Q: What is the target?

A: A DUF2914 domain-containing protein from a Gammaproteobacteria bacterium. Its site combines a largely hydrophobic helix face with neighboring strands and loops.

Q: Here is the target: MKKIMCALAVTSLCGSMAAMAQDKPSPEEARKVINYYFNGKGQGVIPMEYKLCKEISKIGDTKNECVAEISNKTVAKGEEVYLWMNFLVPAGEKSKILLQYSRKGKVRNTSNISLGGATRFRTWKKIPTATTGDWKVTMVQELENSDMDIGHLEFSVIDAAQ

And the starting 63-residue minibinder: SLERFVVFLESEIRKTREMIRSGKDTPDTRDYLALVEDLRRHAAEHAAAGKTVEDLLAFVDSQ

Predicted complex (target, then binder):
């Protein structure tokens, strides 16, 4: 009897807290919108989060989320790994993001992403893992007058264990 | 200026509400709307008080 009452009270409190938490914008997101306007002249998209990811969920409430981050940024040669990205795409903005993969100071691979129609946009692309070395991926937004570097991430590709 | 930023935020609010009205929204769309509505209110208050962008940044960080 007493355990049931405690569980009910916790359930009610959790429901209220979840609703309040979902409605509060984060200081980090607000700061990024301010800087987007004042430092970026209100152009392009805002990379909210990006990381190396081994697996992206295709299921239910976690769809399109990274469920296995590679936080040490080290991958094995030939391993299937993704750059997972979460963008803030201001309403009505269309954007093409170029992914430039460099090694030894030279761009070796490129790929691209088209963003549009959504105010937040989760997407991912396989990273090149066929060549060992120290790599950098740079996210570049093509703008009318110039290209803008909107983020980068360094990673290492190492030989697989024998 | 903060006044121009308020105009930008009002434009974002209108566009985002149109996405919702037209059924093109996601849960993230509603989170963005809440963000820009709240930020527009604070930016307008700072502008009326003669405060700066730096003041607005400090205010946001204090929340």
């Amino acid at each position: 009897m007493k355990k049931i009452m405690c569980a009910l009270a916790v359930t009610s409190l959790c429901g209220s807290m979840a609703a309040m938490a979902q409605d509060k914008p984060s200081p980090e997101e607000a700061r990024k919108v301010i800087n987007y306007y004042f430092n970026g002249k209100g152009q392009g998209v805002i990379p909210m989060e990006y990381k190396l990811c081994k697996e992206i969920s295709k299921i239910g409430d976690t769809k399109n989320e990274c469920v296995a981050e590679i936080s040490n940024k080290t991958v094995a040669k030939g391993e299937e790994v993704y750059l997972w990205m979460n963008f803030l795409v201001p309403a009505g903005e269309k954007s093409k993001i170029l992914l430039q993969y460099s090694r030894k100071g030279k761009v070796r691979n490129t790929s691209n992403i088209s963003l549009g129609g959504a105010t937040r946009f989760r997407t991912w692309k396989k990273i090149p893992t066929a060549t060992t070395g120290d790599w950098k991926v740079t996210m570049v937004q093509e703008l009318e007058n110039s290209d803008m570097d909107i983020g980068h991430l360094e990673f290492s590709v190492i030989d697989a264990a024998q | 200026s903060l006044e121009r930023f308020v105009v930008f935020l009002e434009s974002e609010i209108r566009k985002t509400r149109e996405m919702i009205r037209s059924g093109k929204d996601t849960p993230d769309t509603r989170d963005y709307l809440a963000l820009v509505e709240d930020l527009r209110r604070h930016a307008a208050e700072h502008a009326a008080a003669g405060k700066t962008v730096e003041d607005l940044l400090a205010f946001v960080d204090s929340q």

How are variants judged?

A: Each is compared with the parent sequence, the best so far, and replaces it only by ranking higher. Every structure and outcome here is computed rather than measured.

Q: What do S1L and F5Y do to the binder?

A: S1 grazes target Y37 and F38, while F5 nestles against both, plus V33 and I34. The pair ranks far lower, with no reliable pose. A hydroxyl may suit that hydrophobic patch poorly, but neither mutation is isolated.

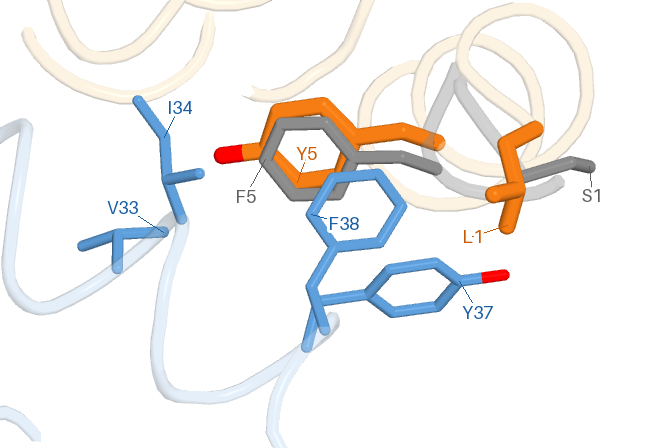
F5Y and S1L, old side chains gray and new orange, with target V33, I34, Y37 and F38 in blue. Dashes in these pictures mark polar contacts in a single prediction; the text counts only contacts that most of the models share.

Q: And F5D with L56D?

A: Binder L56, like F5, touches target I34. This also ranks far lower and yields no dependable pose, probably because burying charges is costly.

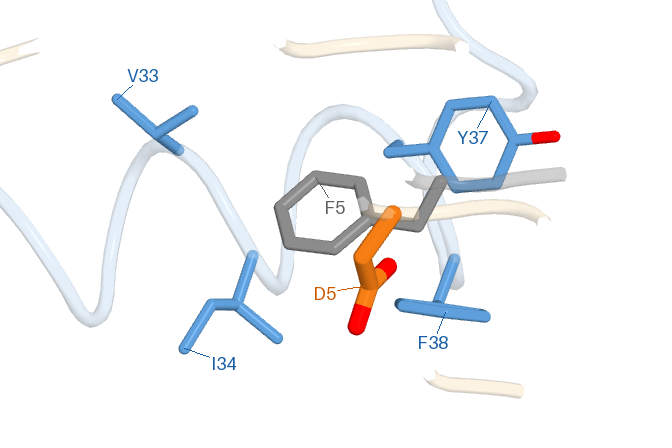
F5D on the parent's pose, with target V33, I34, Y37 and F38.

Q: What about D38F?

A: D38 rests against target P25. The rank is about the same. Phenylalanine meets that same proline, apparently adding little.

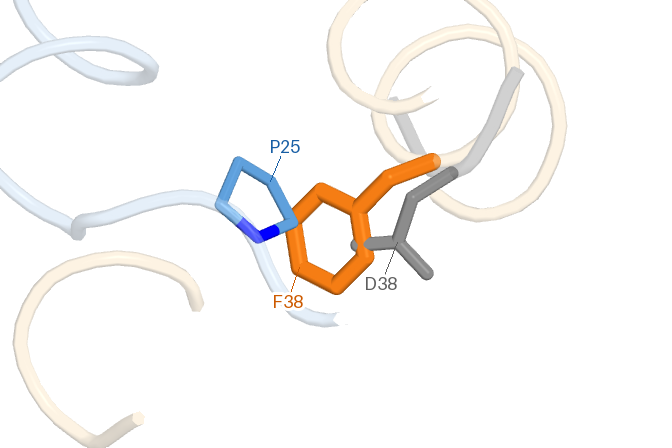
D38F beside target P25.

Q: And S1V?

A: S1 only brushes the target helix. The ranking hardly moves. Valine reaches target F38, but this terminal contact seems peripheral.

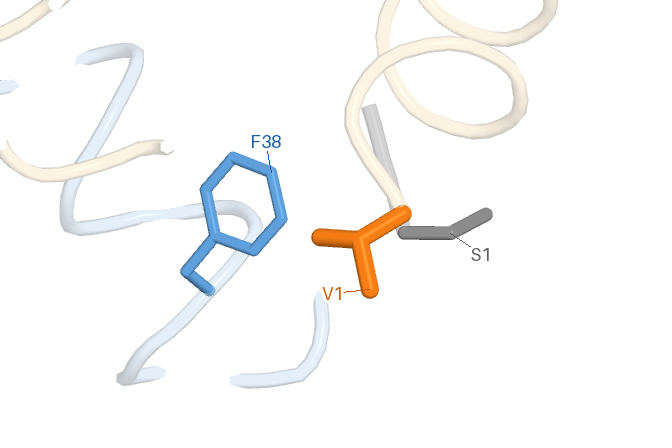
S1V beside target F38.

Q: How does L56F fare?

A: L56, on helix 3, meets target I34. The variant ranks lower. Phenylalanine keeps that contact, but its bulk probably forces the accompanying shift in pose, which costs binder F5, L57 and V60 some packing.

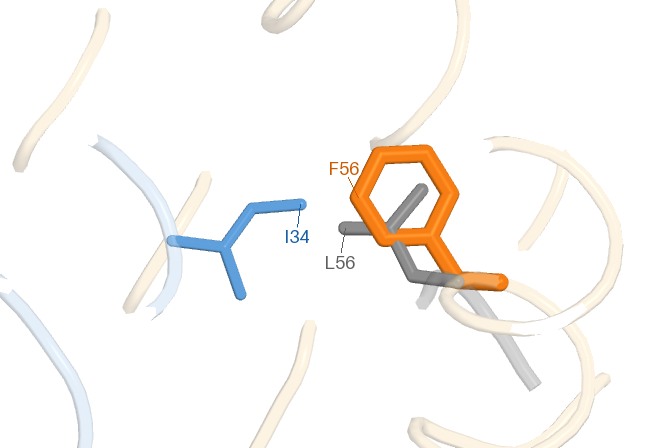
L56F beside target I34.

Q: And V60D?

A: V60 lies against target A30 and I34. Aspartate ranks far lower, without a credible pose, likely because this nonpolar surface cannot compensate its charge.

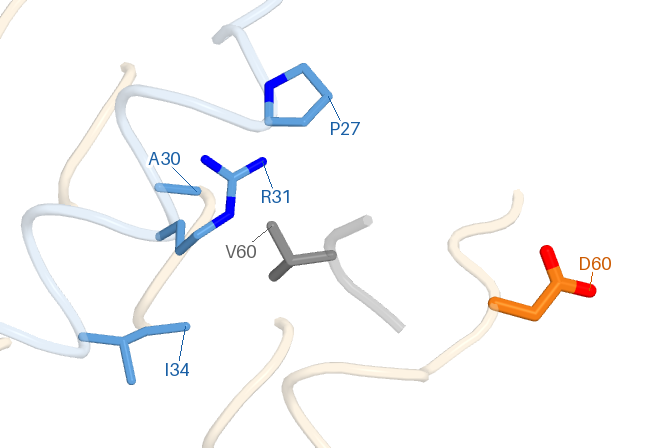
V60D on the parent's pose, with target P27, A30, R31 and I34.

Q: What about D28E with L35F?

A: On helix 2, D28 forms salt bridges with target R120 and R122, and L35 touches target P25, E29 and A30. This step ranks higher and becomes the parent sequence. E28 trades those bridges for packing and a backbone hydrogen bond with target R120. F35 leaves A30 but adds target V33, L88 and R120. The ring may help by spanning helix and strands, though this step cannot separate the mutations.

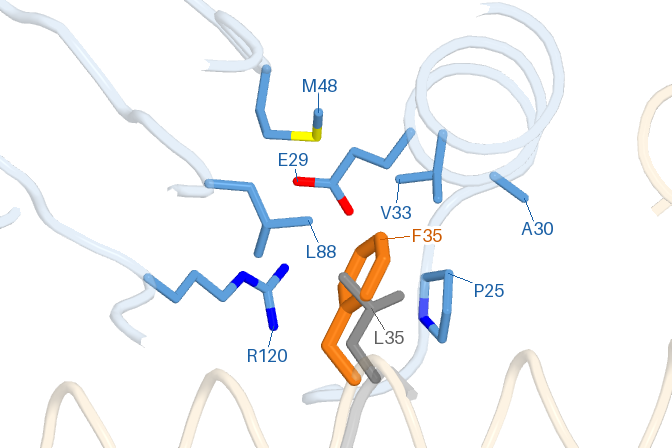
L35F, old binder overlaid on the new pose, with target P25, E29, V33, L88 and R120.

Q: What does E12D do?

A: E12, on helix 1, touches target P90 and hydrogen-bonds to A91's backbone. The result ranks far lower. Aspartate retains both contacts, but binder E28 and T29 lose hydrogen bonds to the target backbone. Perhaps the shorter side chain pulls the binder out of alignment.

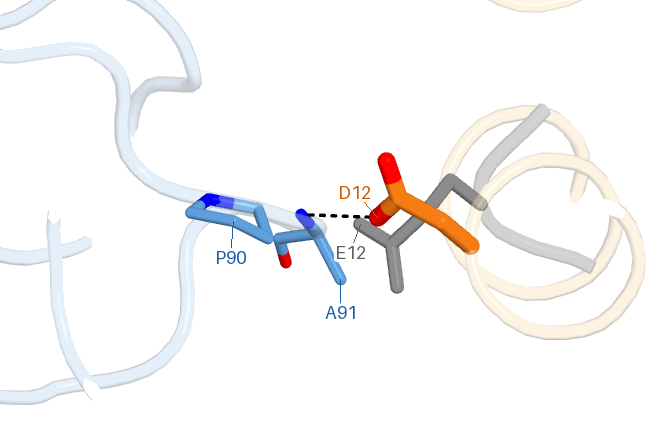
E12D beside target P90 and A91.

Q: And E12Q?

A: From the same E12 contacts, glutamine ranks higher and is carried forward. It keeps them and adds packing against target A91. This loop seems to prefer glutamate's reach without its charge.

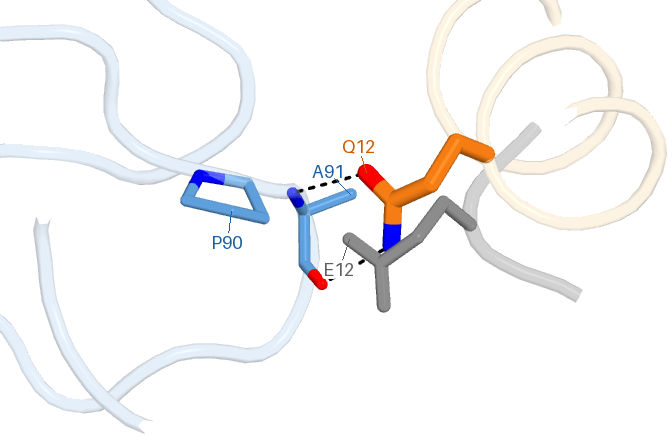
E12Q beside target P90 and A91.

Q: How about Y32W?

A: Y32, on helix 2, covers target L88, P90, A118 and T119. Tryptophan ranks lower. It loses T119, and binder E28 loses its backbone bond, suggesting the larger ring displaces its neighbors.

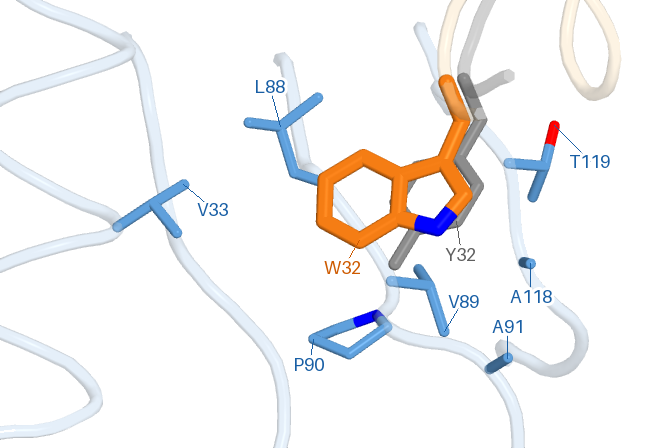
Y32W among target L88, P90, A118 and T119.

Q: And K15F with D61F?

A: K15 touches target A91, and D61 forms a salt bridge with target R31. Together the mutations rank far lower. The rings touch the same partners, but the bridge is gone, a plausible cause, though K15F may contribute.

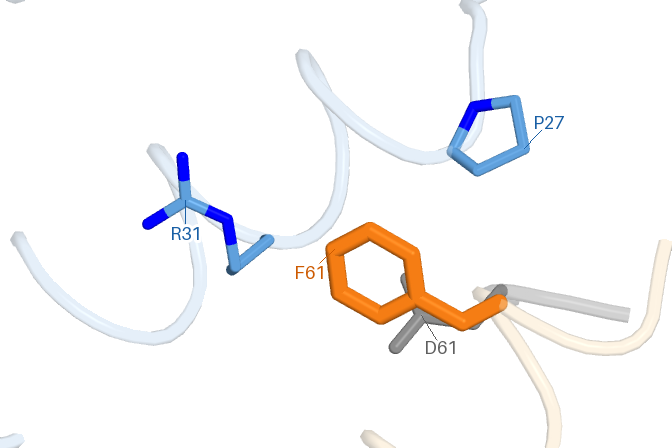
D61F beside target P27 and R31.

Q: What happens with E28Q?

A: E28 bonds backbone to backbone with target R120 and touches F121. The rank is essentially unchanged. Glutamine preserves both contacts and leans on R120, so glutamate's charge apparently contributes little here.

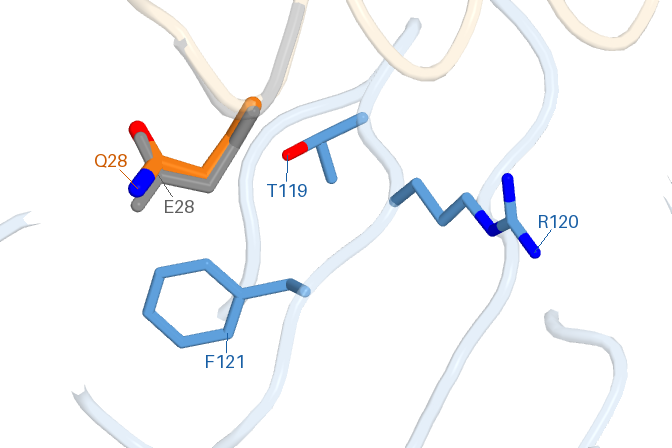
E28Q beside target T119, R120 and F121.

Q: And S1F with D61W?

A: S1 skims target F38, while D61 pairs with target R31. This variant ranks far lower, and no trustworthy pose emerges. Removing the salt bridge may again matter, but S1F could share the blame.

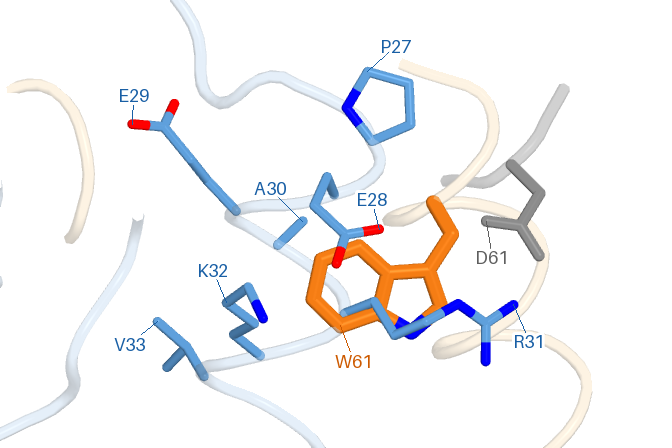
D61W on the parent's pose, near target P27, A30 and R31.

Q: What about F5V?

A: F5 spans target V33, I34, Y37 and F38. Valine ranks far lower. It reaches only F38, presumably being too small to fill the patch.

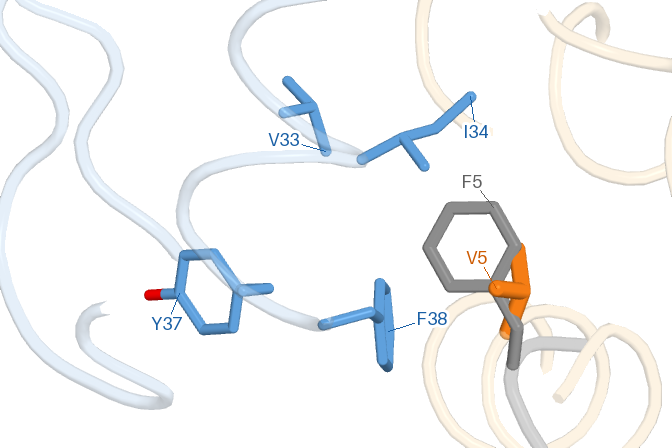
F5V with target V33, I34, Y37 and F38.

Q: And E28D?

A: E28 contacts target R120 and F121 without a salt bridge. Restoring the starting aspartate ranks higher, giving a new parent sequence. D28 keeps the backbone bond, lies against R120 and bridges to target R122. The shorter side chain probably positions its charge better.

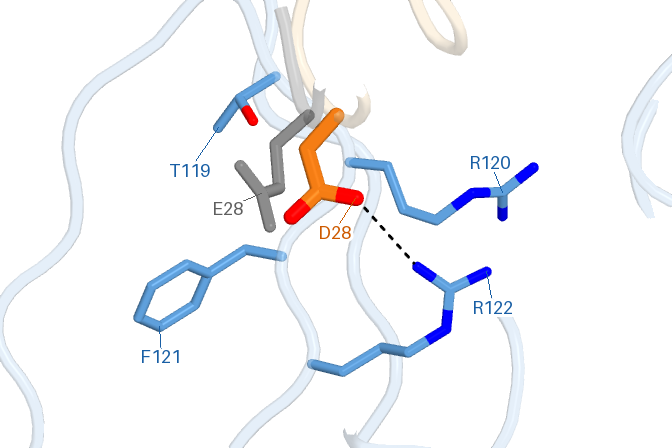
E28D beside target R120, F121 and R122.

Q: How do T29K and Y32F fare?

A: T29 hydrogen-bonds to target A118's backbone, and Y32 touches target P90, A118 and T119. The combination ranks lower. K29 adds a bond to target G117 and F32 reaches target L88, but binder D31 loses its salt bridge to target R120. That loss may outweigh the gains, with either mutation responsible.

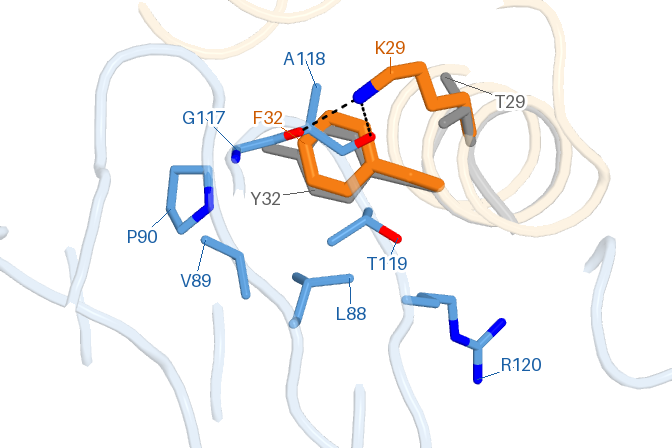
T29K and Y32F among target L88, P90, G117, A118 and T119.

Q: And L2W with D31Y?

A: L2 scarcely reaches target F38, and D31 pairs with target R120. This step ranks far lower. W2 settles against F38, while Y31 touches target D23, K24, P25 and R120 and hydrogen-bonds to E29. Binder D28 takes over the R120 salt bridge but loses its backbone bond. That disruption may be the cost, though neither mutation is tested alone.

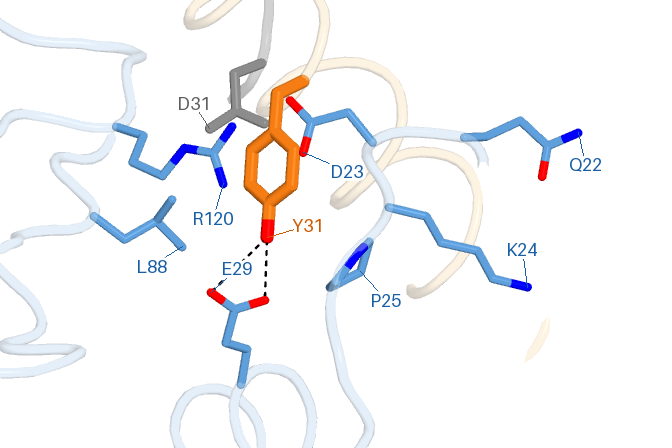
D31Y among target D23, K24, P25, E29 and R120.

Q: Which design is best overall?

A: The one carrying E12Q and L35F, with D28 restored. It ranks far higher than the start, with a confidently predicted interface: SLERFVVFLESQIRKTREMIRSGKDTPDTRDYLAFVEDLRRHAAEHAAAGKTVEDLLAFVDSQ

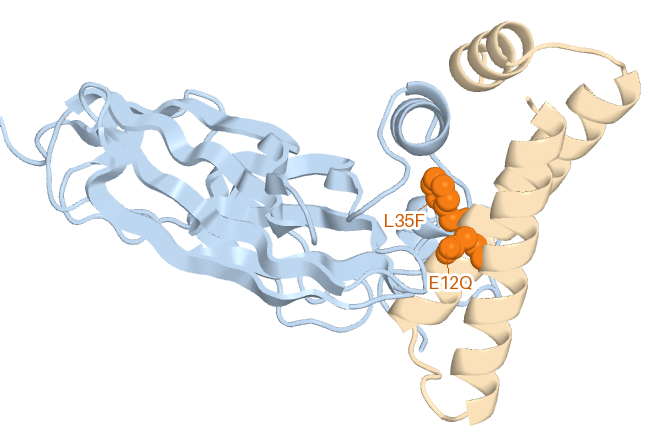
The final complex, target pale blue and binder pale orange, with side chains differing from the start as orange spheres.

Q: What does this target want from a binder?

A: Against the target helix, the predictions favor well-fitted hydrophobic side chains: phenylalanine at binder position 5, leucine at 56 and valine at 60, with D61 alongside to pair with target R31. Phenylalanine at 35 appears to link that helix to the strands.

Along the target's loops and strands, they favor glutamine at binder position 12 for the A91 backbone, tyrosine over tryptophan at 32, and aspartates at 28 and 31 facing target R122 and R120.

They disfavor charges on the hydrophobic face, shorter side chains at 5 or 12, and extra bulk at 56. Variants replacing the salt-bridging D31 or D61 with aromatics also rank far lower, though always alongside another mutation. Added contacts seem worth little when they disturb the backbone hydrogen bonds made by binder helix 2.